Q: The target is a phosphopantetheine-binding protein from Streptomycetaceae: MTDTPTPAPAPTTGPAPTGVSTELRTAVAAAIGTEPTAIAPDDNLVHLGLGSLEMMRLATRWRRDGRPVSFRTLAADPTLTAWQRHLDTLTPAPAPGQEPA

The starting antibody Fv, numbered sequentially along each chain, is: VH: EVQLVESGGGLVQPGGSLRLSCVASGLTSGDYFLSWVRQAPGKGLEWVSAIQVDIDFPYYSDSVKGRFTISRDSSMNTLYLQMDSLRVEDTAVYFCARLRYYDSEDSDTSSVAFDYWGQGTLVTVSS VL: QSVVTQPPSVSAAPGQKVTISCSGGSFYIGRYGVSWYQQLPGTAPKLLIYDNNKRPSGIPDRFSGSKSGTSATLDITGLQTGDEADYYCGTPGFFDDLDVFGGGTKLTVL

Co-folded model of the target and the binder:
């Protein structure tokens, strides 16, 4: 499930693809309580309503999944773009000829 | 065992300042905050402020924003609350407390709880 | 008045059961887990229940918590005179409000 499809039909806007995974966008949108398409890639997630507890929950869950994120890194630049970049550095190198999601 | 001991309470006039201290021992690493909770005489509990210990980031209730400053010393054993522009409604017992974070996978929710409390220190703001 | 609501008082006889409610909106108890505290007269609060229904070490199982929708309850069975206290619930608030307490419930054992 790596494709980032069009936004939900109710909103009038759909963001362009940004290299931000569907997984990340969906997880953050759920944590804020909004639709994934309502979050621009460089929006400040704290200004959109992502509280410290929600950020801690995401970090805890990612650490349990074997992705050793740090809360300090997430808090330093709370955007989907920065977070995707951080998460990409934590995954194992892909097999030759594949791109990580 | 975690122990929290507050000090620095006293009598102060409206508009005055006071600094509370909380000496902590037995703290370990983990997802927690060091916090101040207050209780006005005959009233309920009110969260005042917290600092997230791993990043030294402060949080304030709306009732104290701009007037109170939470901080820790470099040894990370002492929590402070600098209270400026004090008002009569700030009169309360101030508790130092550890606020711990919990992630409940079973219910897919997050929560916090104050698992350790100090004895409290009384602040009286009176003209 | 707290946006997290508790009855101001409850009472029951020794040995009986009492239930204390804690009600909030979808952004409080509906979104987050609940904690419960006992405050005996003249003392600091003590944690009874965390994460809706979990007891710290040393809290007897006659104290139990539950949550459903936007409401949580603390049940106390086998009431003892030593259970007379104020009881508070707490839950995270909106944005950077890390905790919002209910208004408190005074338990009388008679």

A: All structures and binding effects here are computed, not measured, and may be mistaken.

Q: What happens with VH D54K and VH S110D?

A: In CDR-H2, VH D54 has a backbone hydrogen bond to target R72; in CDR-H3, VH S110 grazes target L53 and R57. The pair underperforms in silico, so the start remains the reference. No reliable pose emerges to show which mutation matters.

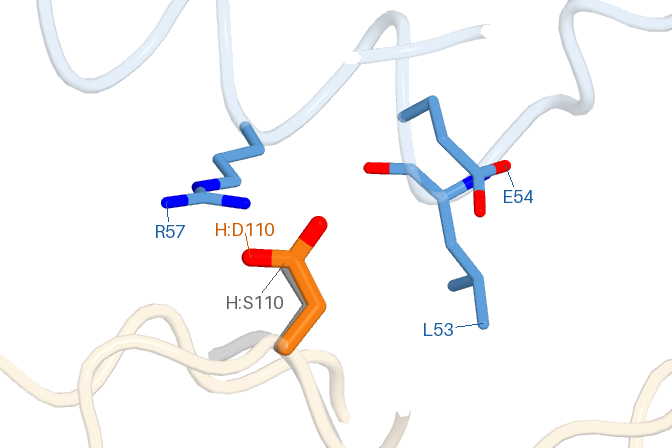
VH S110D is overlaid on the reference pose near target L53, E54 and R57, with the old side chain gray, the new orange and the target blue. Dashes in these pictures mark polar contacts in a single prediction; the text follows the consensus of the predictions, so the two can differ.

Q: What about VH Y101F with VH D103A, both in CDR-H3?

A: VH Y101 rests on target L53 and M56 and hydrogen-bonds to the target R57 backbone; VH D103 salt-bridges target R61 and R64. This step is computed to be unfavorable. Its pose is uncertain, but removing both hydroxyl and carboxylate plausibly costs polar anchors.

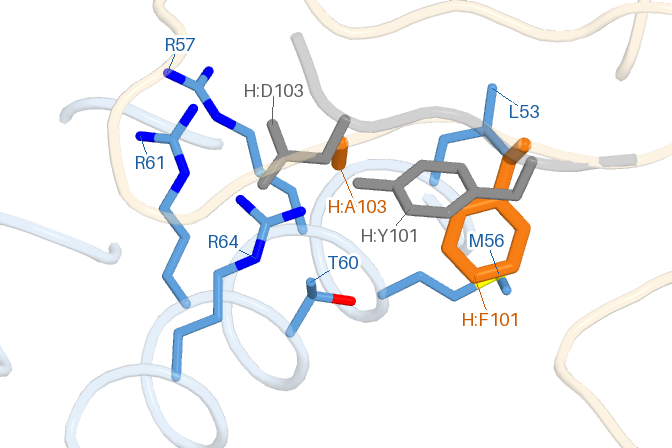
VH Y101F and D103A are overlaid on the reference pose beside target L53, M56, R57, R61 and R64.

Q: And VH S104N with VL F95G?

A: VH S104 has no stable contact, while VL F95 in CDR-L3 lies against target G49. The pair is predicted to be harmless, but is not kept. VH N104 brushes target R61, VL G95 brushes target S52, and the VH I55 backbone gains a hydrogen bond to target R72. The phenyl ring seems dispensable.

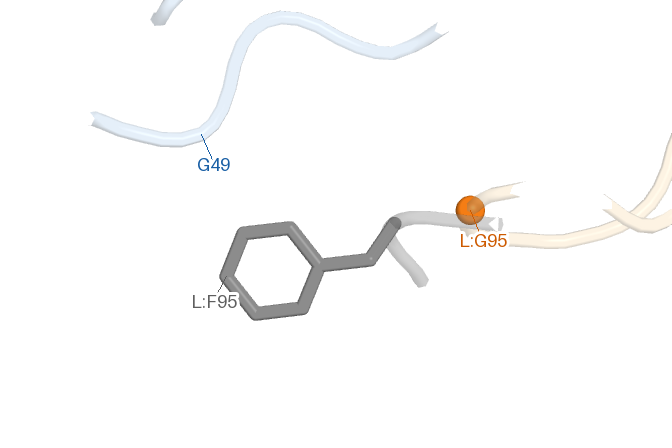
VL F95G is shown beside target G49.

Q: What does VL Y32D do alone?

A: This CDR-L1 tyrosine hydrogen-bonds to target E54. Replacing it is computed to be about neutral, and the reference stays. The pose changes, with VL D32 touching target G51 and hydrogen-bonding to target S52, perhaps compensating for the old bond.

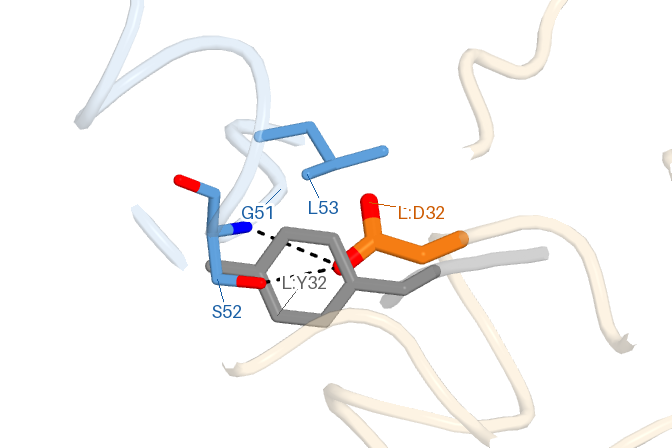
VL Y32D appears near target G51, S52 and L53, with the old binder overlaid on the new pose.

Q: How do VH Y101N and VL F95H fare?

A: They replace the ring on target L53 and M56 and the ring on target G49. The variant is a poorer predicted binder and is dropped. It has no dependable pose, though the earlier tolerance of VL F95G casts suspicion on losing the tyrosine.

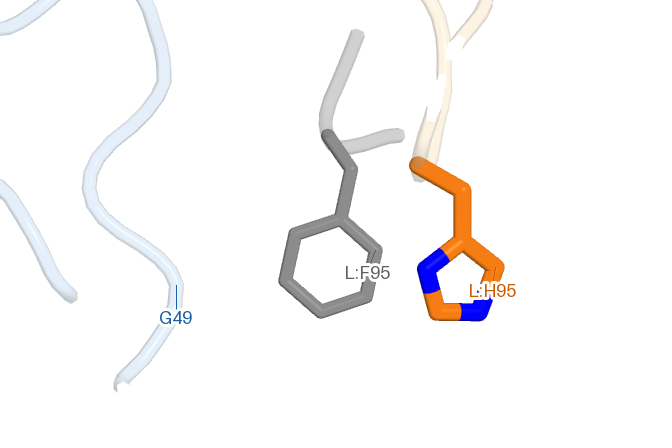
VL F95H is overlaid on the reference pose next to target G49.

Q: What comes of VH F57Y with VH S110I?

A: VH F57 in CDR-H2 has no consistent contact, and VH S110 only skims target L53 and R57. This variant outperforms in silico and becomes the reference. VH Y57 lies against target F71 and A75, VH I110 against target L53, E54 and R57, and VL L98 now meets target L53. Better coverage of either nonpolar patch could explain the gain.

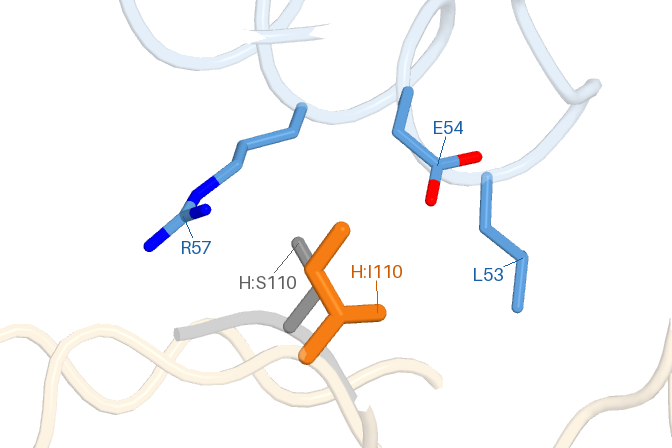
VH S110I is shown with target L53, E54 and R57.

Q: From there, what about VH Q52R and VH D108N?

A: VH Q52 in CDR-H2 touches target M56, and VH D108 in CDR-H3 salt-bridges target R57. The pair is predicted to be helpful and is kept. VH R52 still touches target M56 but nears the like-charged target R63, while VH N108 merely grazes target R57 and R61. These contacts do not explain the gain.

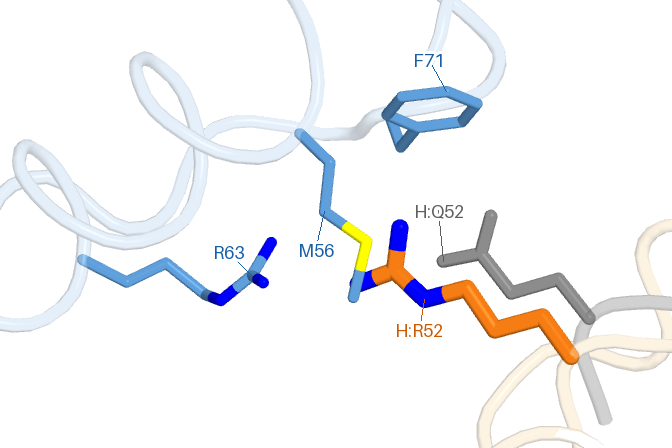
VH Q52R appears among target M56, R63 and F71.

Q: And VH D31M, in CDR-H1?

A: The aspartate scarcely reaches target M56. The mutant is a better predicted binder and takes over as reference. VH M31 settles against target M56, although VL L98 loses target L53 and VH T109 loses a backbone bond to target R57. A flexible, nonpolar side chain probably suits the target methionine better than a carboxylate does.

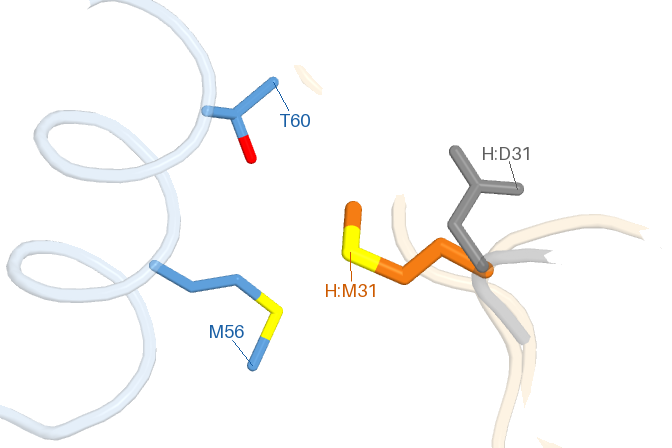
VH D31M is shown near target M56 and T60.

Q: What follows from VH Y101D with VH T109V?

A: VH Y101 still contacts target L53, M56 and the R57 backbone; VH T109 brushes target R57. The step is computed to be strongly unfavorable and is discarded. VH D101 gains a salt bridge to target R57 and VH V109 stays marginal, but VH E105 loses its bridge to target R64. A new charge pair apparently cannot replace aromatic packing.

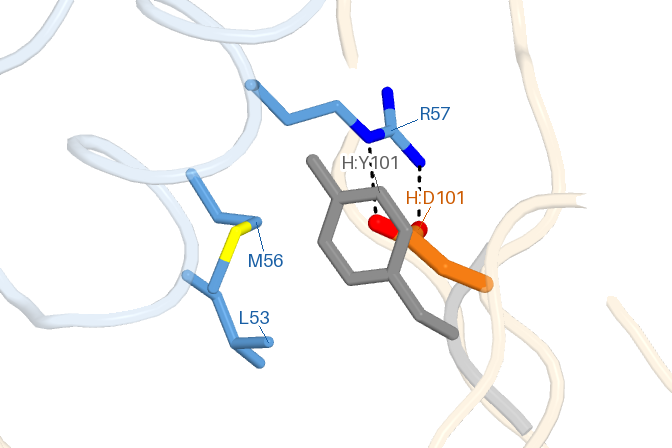
VH Y101D appears with target L53, M56 and R57.

Q: How about VH Y59H and VL F94R?

A: VH Y59 in CDR-H2 rests on target S52; VL F94 in CDR-L3 has no lasting contact. The result is more likely to bind, by the model, and is the new reference. VH H59 skims target S52 and F71, and VL R94 finds no regular partner. The benefit may be indirect: VH M31 gains target T60, and VH N108 hydrogen-bonds to target R61. VH Y101 trades its bond to target R57 for packing.

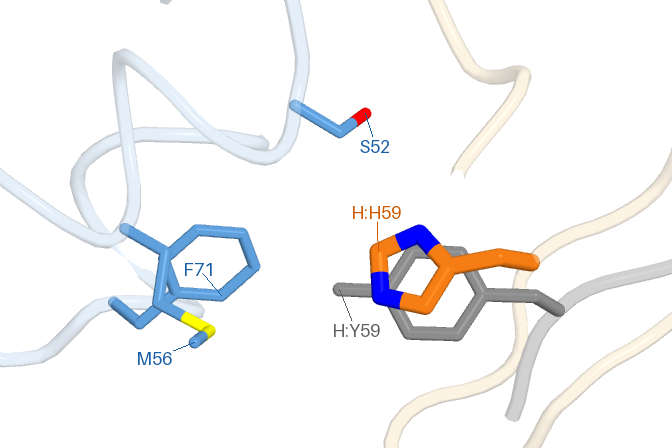
VH Y59H is shown beside target S52, M56 and F71.

Q: What if VL F95G is paired with VH R100L?

A: VL F95 now shares a backbone-to-backbone hydrogen bond with target S52, and VH R100 in CDR-H3 has no stable target contact. This step is computed to be favorable, and both mutations carry forward. VL G95 keeps that bond, which needs no side chain, and VH L100 gains no steady partner. The contacts leave the improvement unexplained.

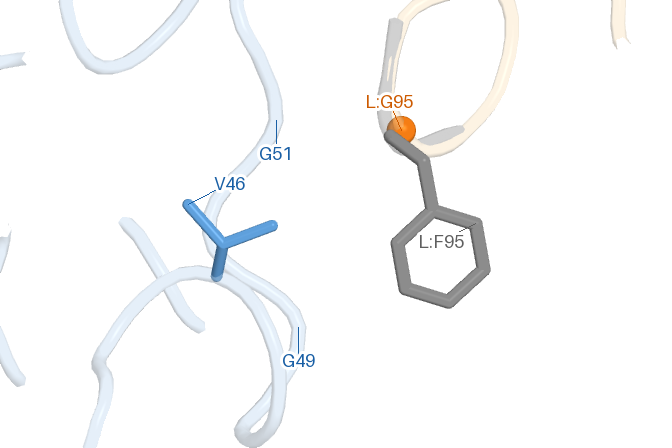
VL F95G appears near target V46, G49 and G51.

Q: And VH Y101F with VL D96E?

A: VH Y101 lies on target M56 and R57, and VL D96 hydrogen-bonds to target S52. The pair is predicted to be harmful, so the reference holds. VH F101 keeps the packing and adds target L53, but VL E96 only grazes target S52, and VH D56 loses its backbone bond to target R72. The longer acid or the missing hydroxyl could be responsible.

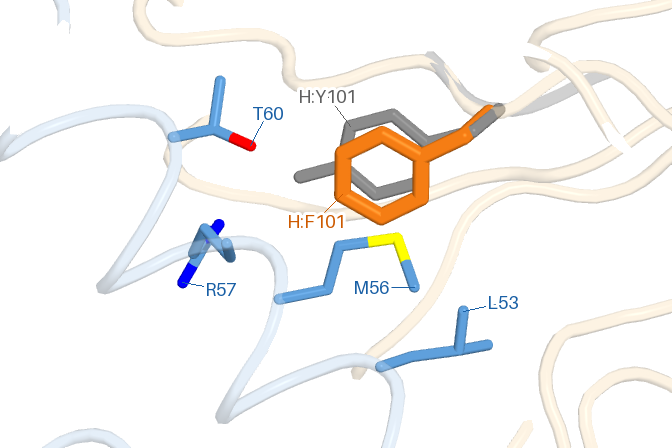
VH Y101F is shown with target L53, M56, R57 and T60.

Q: What do VH R52V and VH I110H do?

A: VH R52 touches target M56, and VH I110 covers target L53, E54 and R57. The variant underperforms in silico and is set aside. VH V52 adds target F71 and VH H110 hydrogen-bonds to target E54. However, VH I55 and D56 lose their backbone bonds to target R72, which a new one from VH D54 may not offset.

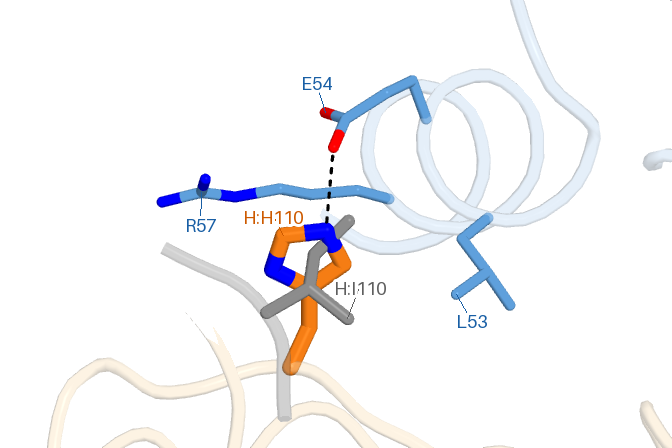
VH I110H appears beside target L53, E54 and R57.

Q: What about VH I55V with VL L98F?

A: VH I55 packs against target F71 and bonds to target R72; VL L98 again touches target L53. This is a much poorer predicted binder and is not kept. VH V55 retains the bond but loses target F71, VH D56 lets go of target R72, and VL F98 stays on target L53. The shorter valine may loosen CDR-H2, or the larger ring may crowd its surroundings.

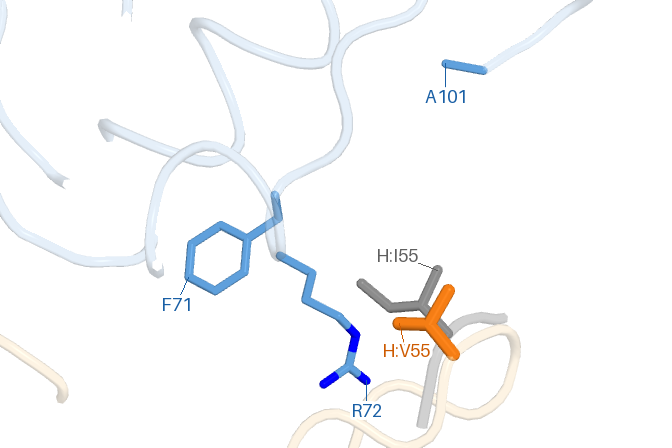
VH I55V is shown with target F71, R72 and A101.

Q: And VH Y101S with VH D103G?

A: VH Y101 covers target M56 and R57, while VH D103 touches target R57 and salt-bridges target R61. By the model, the variant is far less likely to bind, and the reference stands. No trustworthy pose results; such small residues probably surrender both packing and charge pairing.

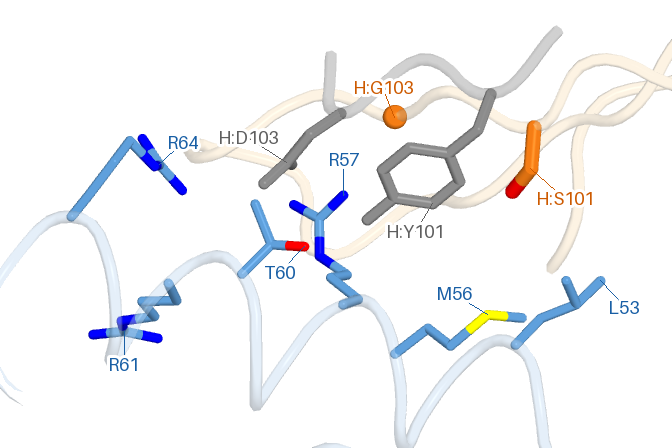
VH Y101S and D103G are overlaid on the reference pose near target M56, R57, R61 and R64.

Q: Which design is best overall?

A: The one carrying VH D31M, Q52R, F57Y, Y59H, R100L, D108N and S110I, plus VL F94R and F95G. It has a confidently modelled interface and is a far better predicted binder than the start: VH: EVQLVESGGGLVQPGGSLRLSCVASGLTSGMYFLSWVRQAPGKGLEWVSAIRVDIDYPHYSDSVKGRFTISRDSSMNTLYLQMDSLRVEDTAVYFCARLLYYDSEDSNTISVAFDYWGQGTLVTVSS VL: QSVVTQPPSVSAAPGQKVTISCSGGSFYIGRYGVSWYQQLPGTAPKLLIYDNNKRPSGIPDRFSGSKSGTSATLDITGLQTGDEADYYCGTPGRGDDLDVFGGGTKLTVL

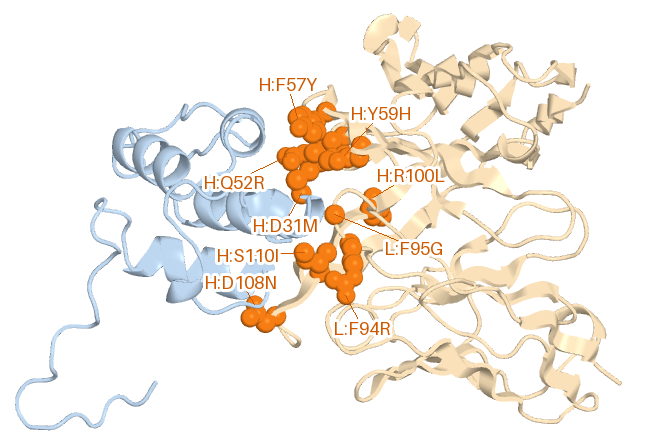
The whole final complex shows the target in pale blue, the binder in pale orange and the mutated side chains as orange spheres.

Q: What does this target want from a binder?

A: The predictions favor nonpolar and aromatic cover for its helices: VH M31 and Y101 on target M56, VH I110 and VL L98 on target L53, and VH I55 and Y57 on target F71. Only the benefit of VH M31 is isolated.

Around that core, they favor keeping the acids VH D103 and E105 opposite target R61 and R64, VL R31 opposite target E54, and hydrogen bonds from CDR-H2 to target R72 and from CDR-L3 to target S52. Judging from paired mutations, they disfavor replacing VH Y101, shortening VH I55, or putting a polar residue in place of VH I110.